Mutating a nanobody against a Hyphomicrobiales plasmid stabilization system protein

The target was a plasmid stabilization system protein from Hyphomicrobiales, possibly a single domain of it: MKLLVAEAAQADLQRLHTFLSDVNLESAHRAVAAITNAIDSLDLFPDRGRPSPIPFIRELIVPFGSSNYVVRYTHNAERDELIVLRIWHGRESRE

The starting binder was a 124-residue nanobody (VHH): QVQLQESGGGLVQTGGSLRLSCKASGRTSDIKDVAWSRQAPGKQREFVASIIWANGVTYYSGSVKGRFTVSRDNAKETVYLQMNDLKPEDSAVYYCAALLIYYEGGVREKASYWGRGTQVTVSS

Here is the predicted structure of the unmutated complex.
């Protein structure tokens, strides 16, 4: 399966890493690893994320500490392609 | 290479319970994710539950959440699927699969391995 990370999601991940690094660098590394491990798991089953209100878009919840991150992605089964669209912290308001 | 062997399937009445096992052998140190899927006759294979090896994070499909629990026993290299409150629509062949990620010559490689499946039949 071809897995792509959109430019916006790359920027999201960098923003999240930078924010956590200012608090605790080890936490930043663990959060990025948790997000990356979860995204990698979509190679085995792209449907493990929950449906979103937007058609053909799914959300993978990544638990971390007492909260979570959300990975928003789309999967085209015919082309065997998955695109990570956005990544945010669960306390952020996003649609 | 990894070999996966499922066990624990069988016939059970509606409302009953079963526990499936998936024993991994071979190159198990590269396992990153283990997932259960199922396929009923005439239907597409669907995701059931999974566990990420590094941190123990689990995922469930909406149809089984709250009834099924995935867990692992690192000492036995075994992943379990505890299935409670079983319904006729849970009848299927259940498959275990593992995602491996490793580096060979500095290149990141991905491979998946699948078990042969175990039949679960839930009677009315």
């Amino acid at each position: 399966m071809k897995l792509l990370v959109a430019e916006a999601a790359q920027a999201d991940l960098q923003r999240l890493h930078t924010f956590l690094s200012d608090v605790n660098l080890e936490s930043a590394h663990r959060a990025v690893a948790a997000i990356t491990n979860a995204i990698d798991s979509l190679d085995l089953f792209p449907d493990r994320g929950r449906p979103s209100p937007i058609p053909f878009i799914r959300e993978l919840i990544v638990p971390f500490g007492s909260s979570n991150y959300v990975v928003r992605y789309t999967h085209n089964a015919e082309r065997d392609e998955l695109i990570v669209l956005r990544i945010w912290h669960g306390r952020e308001s996003r649609e | 290479q990894v070999q996966l062997q499922e066990s624990g399937g069988g016939l059970v009445q509606t409302g009953g319970s079963l526990r499936l096992s998936c024993k991994a052998s071979g190159r198990t140190s590269d396992i990153k994710d283990v997932a259960w899927s199922r396929q009923a006759p005439g239907k597409q294979r669907e995701f059931v539950a999974s566990i990420i090896w590094a941190n123990g994070v689990t995922y469930y499909s909406g149809s089984v959440k709250g009834r099924f629990t995935v867990s692992r026993d690192n000492a036995k290299e075994t992943v379990y699927l505890q299935m409670n409150d079983l319904k006729p629509e849970d009848s299927a062949v259940y498959y275990c699969a593992a995602l491996l990620i490793y580096y060979e010559g500095g290149v990141r490689e991905k491979a998946s391995y699948w078990g042969r499946g175990t039949q679960v039949t839930v009677s009315s």

The site on the target combined helical residues (Ala34, Asn37, Ala38, Asp40, Ser41, Asp43), a strand (Leu60, Ile61, Val62, Pro63) and loop residues (Met1, Leu44, Phe45, Arg48). The starting nanobody met it with all three CDRs and with framework residues Ser37, Phe47 and Trp114, which lay against target Phe45. Numbering runs sequentially along each chain and follows no antibody scheme.

All structures and effects on binding described here came from computational prediction, not from experiments. Each mutant was made from the running best and compared with it, and every mutation was in the nanobody.

1. p.Val107Ile, in CDR3, was predicted to destabilize the complex, and Val107 stayed. Isoleucine added a single carbon to an already branched side chain. Neither residue made a lasting contact with the target, so the contacts did not explain the result.

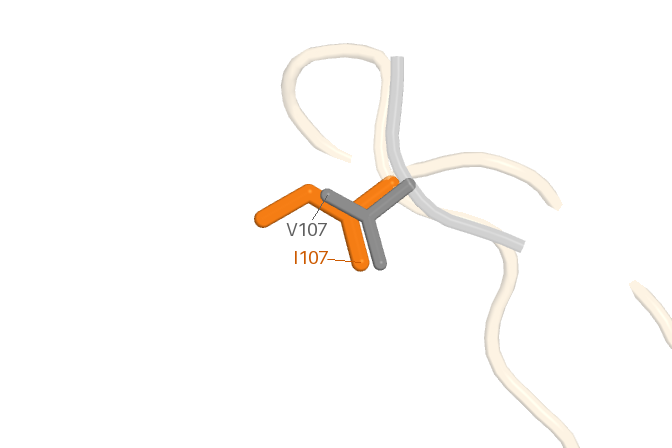
p.Val107Ile with the old binder laid onto the new pose, the old side chain gray and the new one orange; target residues, blue in these close-ups, are too distant to be drawn here. Only one of the repeated predictions is pictured each time, with dashes for its possible hydrogen bonds; a bond that most other predictions lack is treated as absent in the text.

2. p.Glu109Arg, in CDR3, was expected to enhance affinity and became the running best. Neither side chain held a steady contact with the target. Reversing the charge may have suited a loop that faced the target's acidic Asp40 and Asp43, but no direct interaction supported that inference.

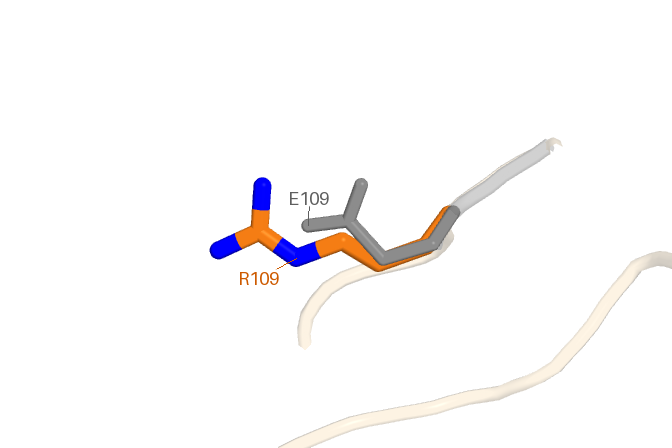
p.Glu109Arg, with no target residue near enough to be drawn.

3. p.Asp33Glu in CDR1 with p.Arg108Gly in CDR3 was strongly disfavored by the calculation, and both were dropped. Binder Asp33 had rested on target Ser41 and formed a salt bridge with target Arg48, while binder Arg108 had paired with target Asp40. Glutamate lengthened the acid and glycine removed the base altogether. The mutant could not be placed reliably, and the two effects could not be separated.

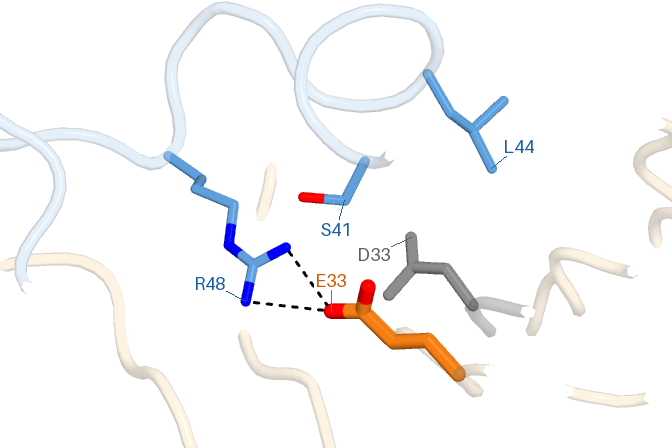
p.Asp33Glu beside target Ser41, Leu44 and Arg48.

4. p.Arg108Ile was predicted to reduce affinity sharply, so Arg108 was kept. The salt bridge to target Asp40 disappeared, and isoleucine found no steady contact in its place. This single mutation suggested that the position needed arginine's reach and positive charge, which a short hydrocarbon could not offer to a carboxylate.

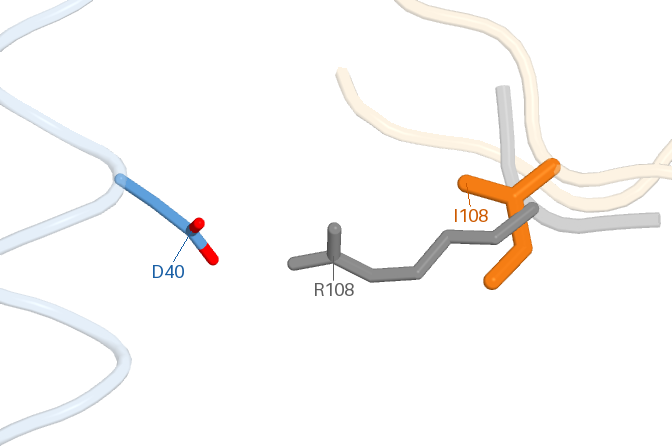
p.Arg108Ile beside target Asp40.

5. p.Asn55Trp, in CDR2, gave what was expected to be a much weaker binder, and it was discarded. Binder Asn55 had only grazed target Ala34, yet with tryptophan the model no longer settled on a binding mode. Such a light contact explained little. Asparagine readily adopts the backbone angles of tight turns, so it may have mattered for the loop's shape.

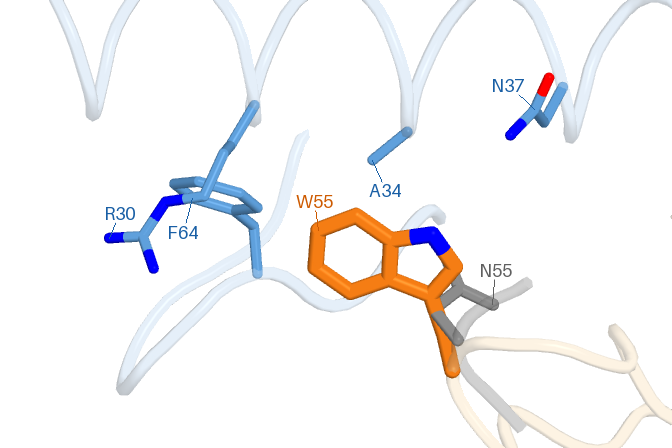
p.Asn55Trp near target Arg30, Ala34, Asn37 and Phe64.

6. p.Ala98Pro with p.Arg108Leu, both in CDR3, was predicted to destabilize the complex severely and was not kept. Binder Ala98 had just brushed target Leu44, and the mutant's position on the target was uncertain. Leucine could not replace the salt bridge to target Asp40, which fitted mutant 4. Proline, which lacks a backbone NH, might also have disturbed the base of the loop.

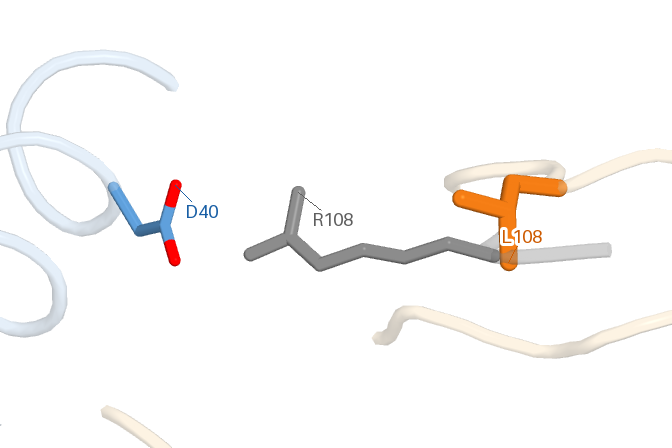
p.Arg108Leu near target Asp40, with the mutant laid onto the earlier design's pose.

7. p.Asp33Asn, in CDR1, was favored by the calculation and was carried forward alongside Arg109. Asparagine still lay against target Ser41, but the salt bridge to target Arg48 was gone, as was the hydrogen bond from binder Ser50 to that arginine. The contacts alone therefore did not account for the gain. One possibility was that burying a charge here cost more than the salt bridge repaid, so that a neutral residue fitted better.

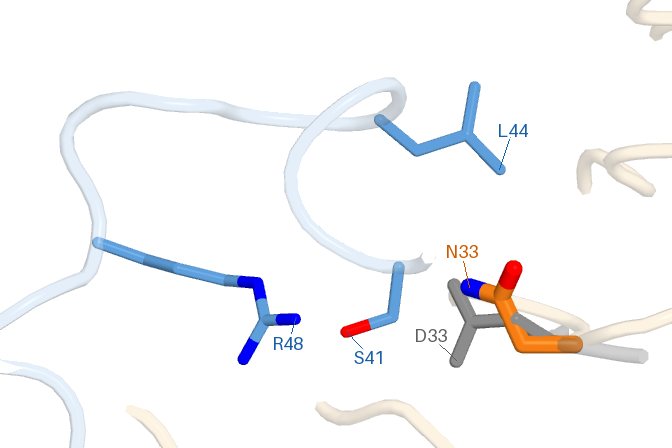
p.Asp33Asn beside target Ser41, Leu44 and Arg48.

8. p.Asn55Leu in CDR2 with p.Ile101Ser in CDR3 was expected to reduce affinity greatly, and the running best stood. Binder Asn55 had skimmed target Ala34 and Asn37, and binder Ile101 had packed against target Asp40. No dependable pose emerged for the mutant. Either a change in the CDR2 loop or the loss of isoleucine's bulk could have been responsible.

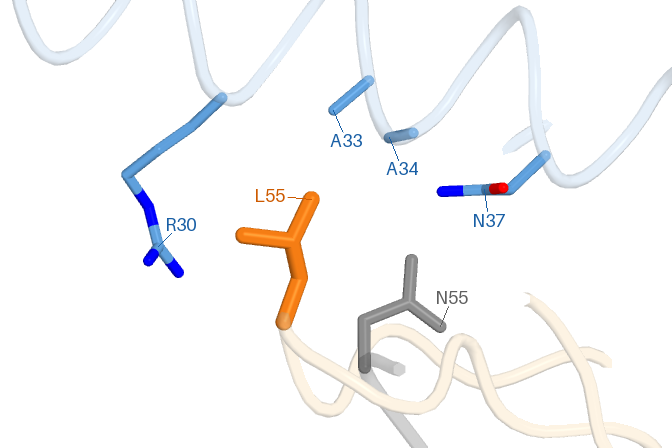
p.Asn55Leu near target Arg30, Ala33, Ala34 and Asn37.

9. p.Asn55Ile was heavily disfavored by the calculation, so Asn55 remained. Isoleucine packed on target Ala34, which asparagine had hardly reached, and binder Leu99 gained a contact with target Ser41. The added packing thus brought no predicted benefit. As with tryptophan, the cost may have lain in the loop's conformation, since β-branched residues fit poorly into many turns.

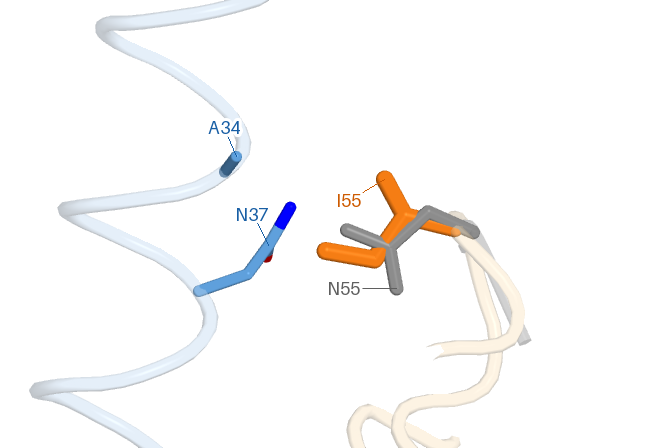
p.Asn55Ile beside target Ala34 and Asn37.

10. p.Ala97Val with p.Arg108Phe, both in CDR3, was expected to be a far weaker binder, and neither mutation was retained. Binder Ala97 had sat against target Leu44, and binder Arg108 had bridged to target Asp40. The mutant had no trustworthy placement. Losing the arginine's charge was a plausible cause, though crowding by valine could have contributed.

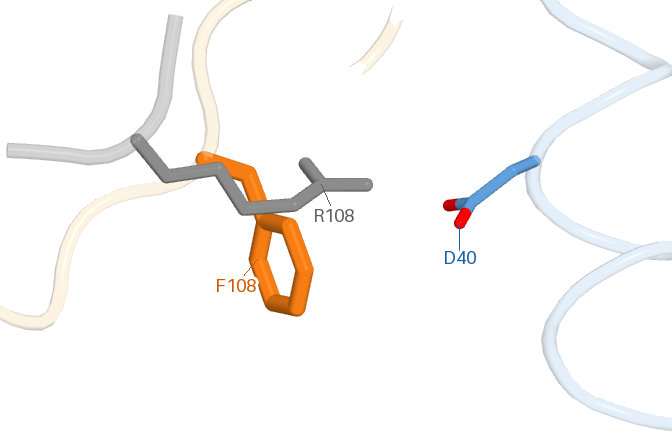
p.Arg108Phe near target Asp40, with the mutant laid onto the earlier design's pose.

11. p.Ala35Trp, in CDR1, was predicted to destabilize the complex badly and was dropped. Binder Ala35 had packed on target Leu44 and Phe45, whereas the tryptophan mutant could not be docked with any certainty. Those partners were hydrophobic, but if a methyl group already reached them, there was probably no room for an indole.

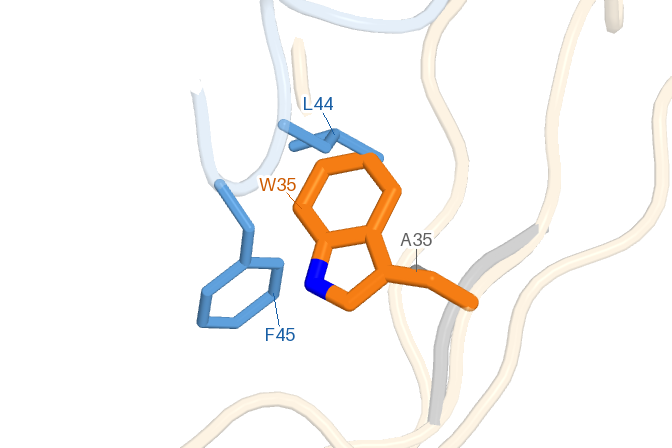
p.Ala35Trp near target Leu44 and Phe45, with the mutant laid onto the earlier design's pose.

12. p.Ser50Gly, in CDR2, was expected to reduce affinity markedly, and Ser50 was kept. The serine had been only in light contact with target Arg48, and glycine lost even that. Other contacts went too: binder Ile52 left target Ser41, and binder Tyr59 lost both its packing on target Leu60 and its hydrogen bond to the backbone of target Ile61. Serine therefore seemed to help hold CDR2 in position, a job that flexible glycine may have done poorly.

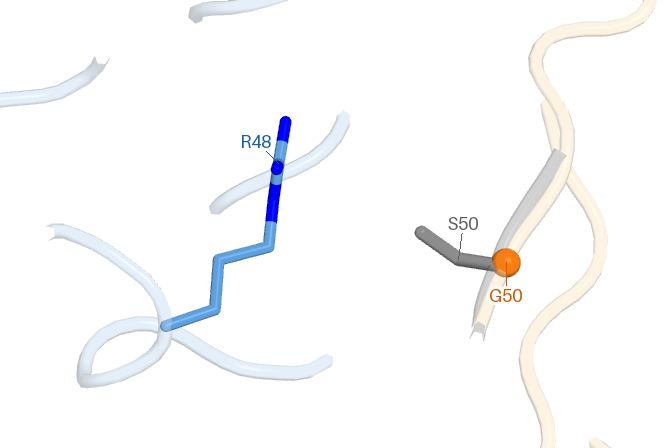
p.Ser50Gly beside target Arg48.

13. p.Lys32Gln in CDR1 with p.Gly56Asp in CDR2 was predicted to stabilize the complex, and both joined the running best. Binder Lys32 had made no persistent contact, but Gln32 hydrogen-bonded to the backbone of target Asn37 and packed on target Asp40 and Ser41. Its neutral amide appeared well suited to this polar helix face. Binder position 56 stayed out of steady contact before and after. Glutamine offered the visible explanation, but neither mutation was tried alone, so the credit belonged to the pair.

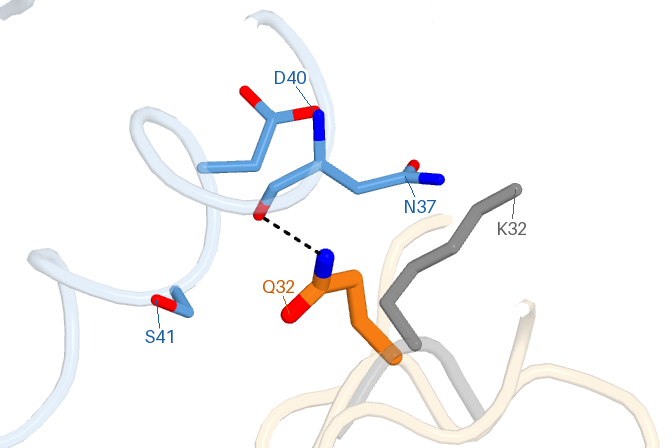
p.Lys32Gln beside target Asn37, Asp40 and Ser41.

14. p.Asn33Ser, in CDR1, was predicted to leave affinity about unchanged, and Asn33 stayed. The shorter serine only just reached target Ser41, where asparagine had packed against it. Together with mutant 7, this suggested that being neutral mattered more here than the closeness of that contact.

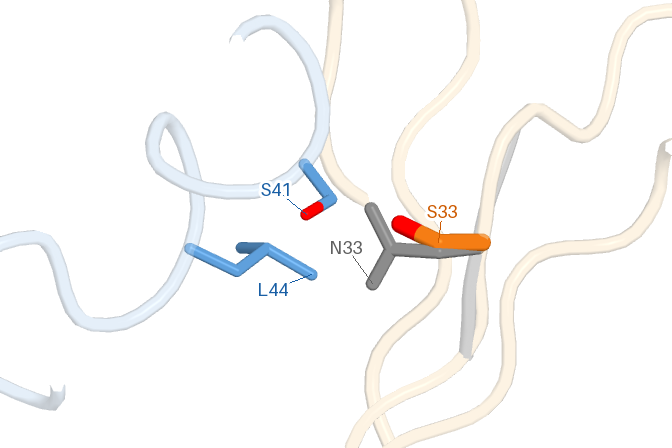
p.Asn33Ser beside target Ser41 and Leu44.

15. p.Ala97Leu, in CDR3, was disfavored by the calculation and was not carried forward. In the running best, Ala97 made only glancing contact with target Leu44. Leucine reached target Phe45, but binder Trp114 lost its own packing on that ring. The larger side chain apparently competed with an existing framework contact.

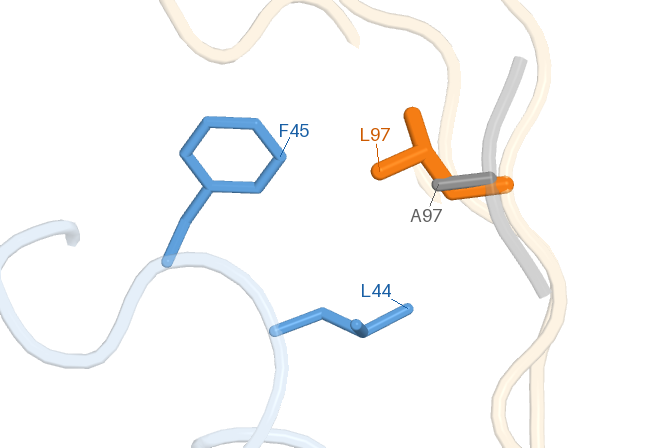
p.Ala97Leu beside target Leu44 and Phe45.

16. p.Tyr59His in CDR2 with p.Leu99Ile in CDR3 was expected to be a much weaker binder, so both were discarded. Binder Tyr59 had packed on target Leu60 and hydrogen-bonded to the backbone of target Ile61, while binder Leu99 had lain against target Asp43 and Leu44. The model could not position the mutant convincingly. Histidine may have been too short to reach the strand, or isoleucine's different branching may have spoiled the fit.

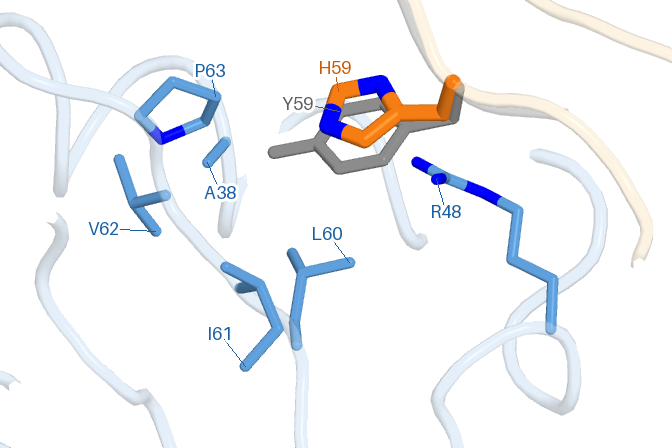
p.Tyr59His near target Arg48, Leu60, Ile61 and Pro63, with the mutant laid onto the earlier design's pose.

17. p.Asn55Ser with p.Tyr59Arg, both in CDR2, was predicted to destabilize the complex greatly, and the running best was unchanged. Binder Asn55 had lightly touched target Ala34 and Asn37, binder Tyr59 had engaged the target strand, and the mutant's binding mode was unresolved. Arginine removed the aromatic ring and may have brought a like charge near target Arg48. However, other replacements of Asn55 had been heavily disfavored on their own, so serine was also suspect.

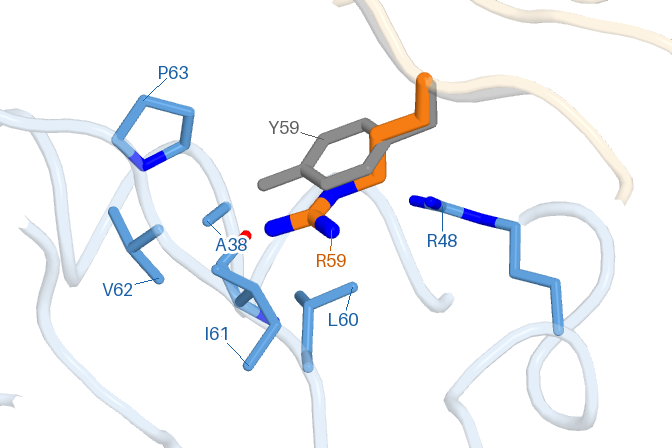
p.Tyr59Arg near target Arg48, Leu60, Ile61 and Pro63, with the mutant laid onto the earlier design's pose.

18. p.Ile101Asn, in CDR3, was expected to reduce affinity steeply, and Ile101 was retained. Isoleucine had packed on target Asp40, and without it no reliable complex was predicted. A polar residue might seem the natural neighbor for an aspartate, but nonpolar bulk apparently served better, perhaps by also supporting CDR3. The result with serine in mutant 8 was consistent with this.

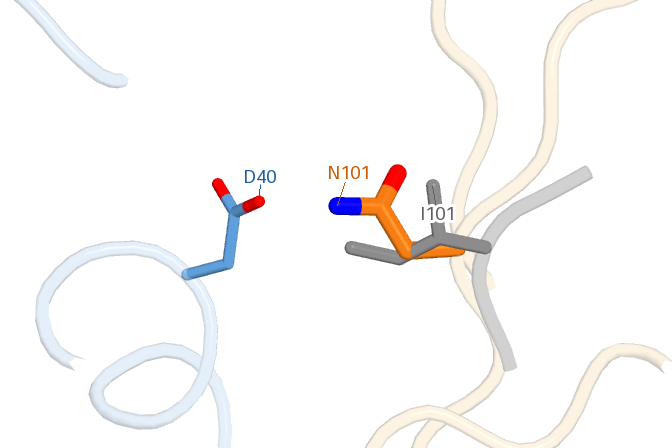
p.Ile101Asn beside target Asp40.

19. p.Ser50Lys with p.Ala54Leu, both in CDR2, was strongly disfavored by the calculation, and neither was kept. Binder Ser50 and Ala54 had made only marginal contact with target Arg48 and Asn37, respectively, and the mutant's pose was left in doubt. Lysine might have crowded or repelled the target arginine, and leucine might have been too large beside the helix, but the pair did not distinguish these causes.

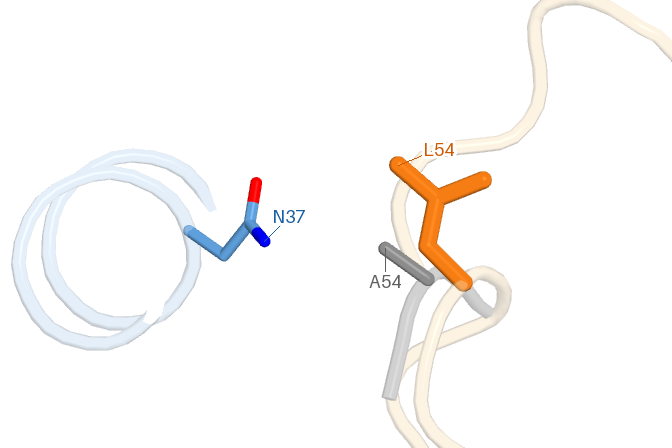
p.Ala54Leu near target Asn37, with the mutant laid onto the earlier design's pose.

The best design overall was mutant 13, which carried p.Lys32Gln, p.Asp33Asn, p.Gly56Asp and p.Glu109Arg. It was expected to be a much stronger binder than the starting nanobody, and its interface was modelled with confidence.

Its sequence was: QVQLQESGGGLVQTGGSLRLSCKASGRTSDIQNVAWSRQAPGKQREFVASIIWANDVTYYSGSVKGRFTVSRDNAKETVYLQMNDLKPEDSAVYYCAALLIYYEGGVRRKASYWGRGTQVTVSS

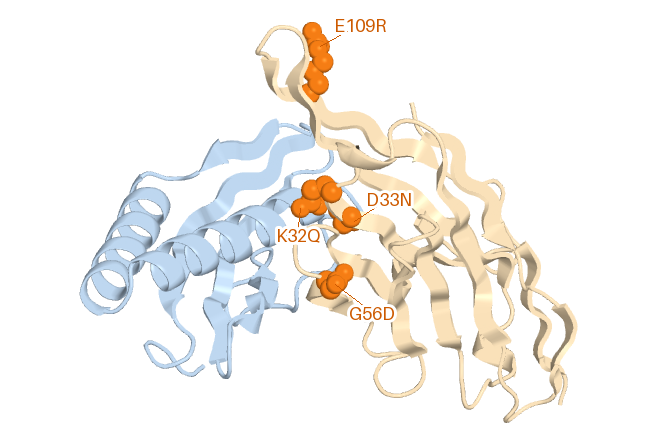
The whole final complex, with the target pale blue, the binder pale orange and the side chains that differ from the start as orange spheres.

Against the target's acidic residues, the predictions favored positive partners flanked by nonpolar packing. Binder Arg108 formed a salt bridge with target Asp40, on which binder Ile101 also packed. Binder Lys110, never mutated, paired with target Asp43 and hydrogen-bonded to the backbone of target Met1. Arg109 was preferred to glutamate despite making no steady contact.

Along the helix face at target Asn37 and Ser41, the preference was for neutral polar side chains: asparagine or serine at binder position 33, and Gln32, which was assessed only together with Asp56. Binder Ile52 supplied nonpolar packing there. The salt bridge to target Arg48 was dispensable.

Target Leu44 and Phe45 were covered by binder Leu99, Ala35, Ser37, Phe47 and Trp114, and the calculation favored keeping alanine at binder positions 35 and 97. At the target strand, binder Val57 lay on Pro63, while binder Tyr59 provided a ring for Leu60 and a hydrogen bond to the Ile61 backbone, although that tyrosine was only ever replaced in double mutants.

The changes to avoid, according to the predictions, were removing the charge of binder Arg108, making Ile101 polar, adding bulk at binder positions 35 or 97, and replacing Ser50 or Asn55, which seemed to support CDR2 while hardly touching the target.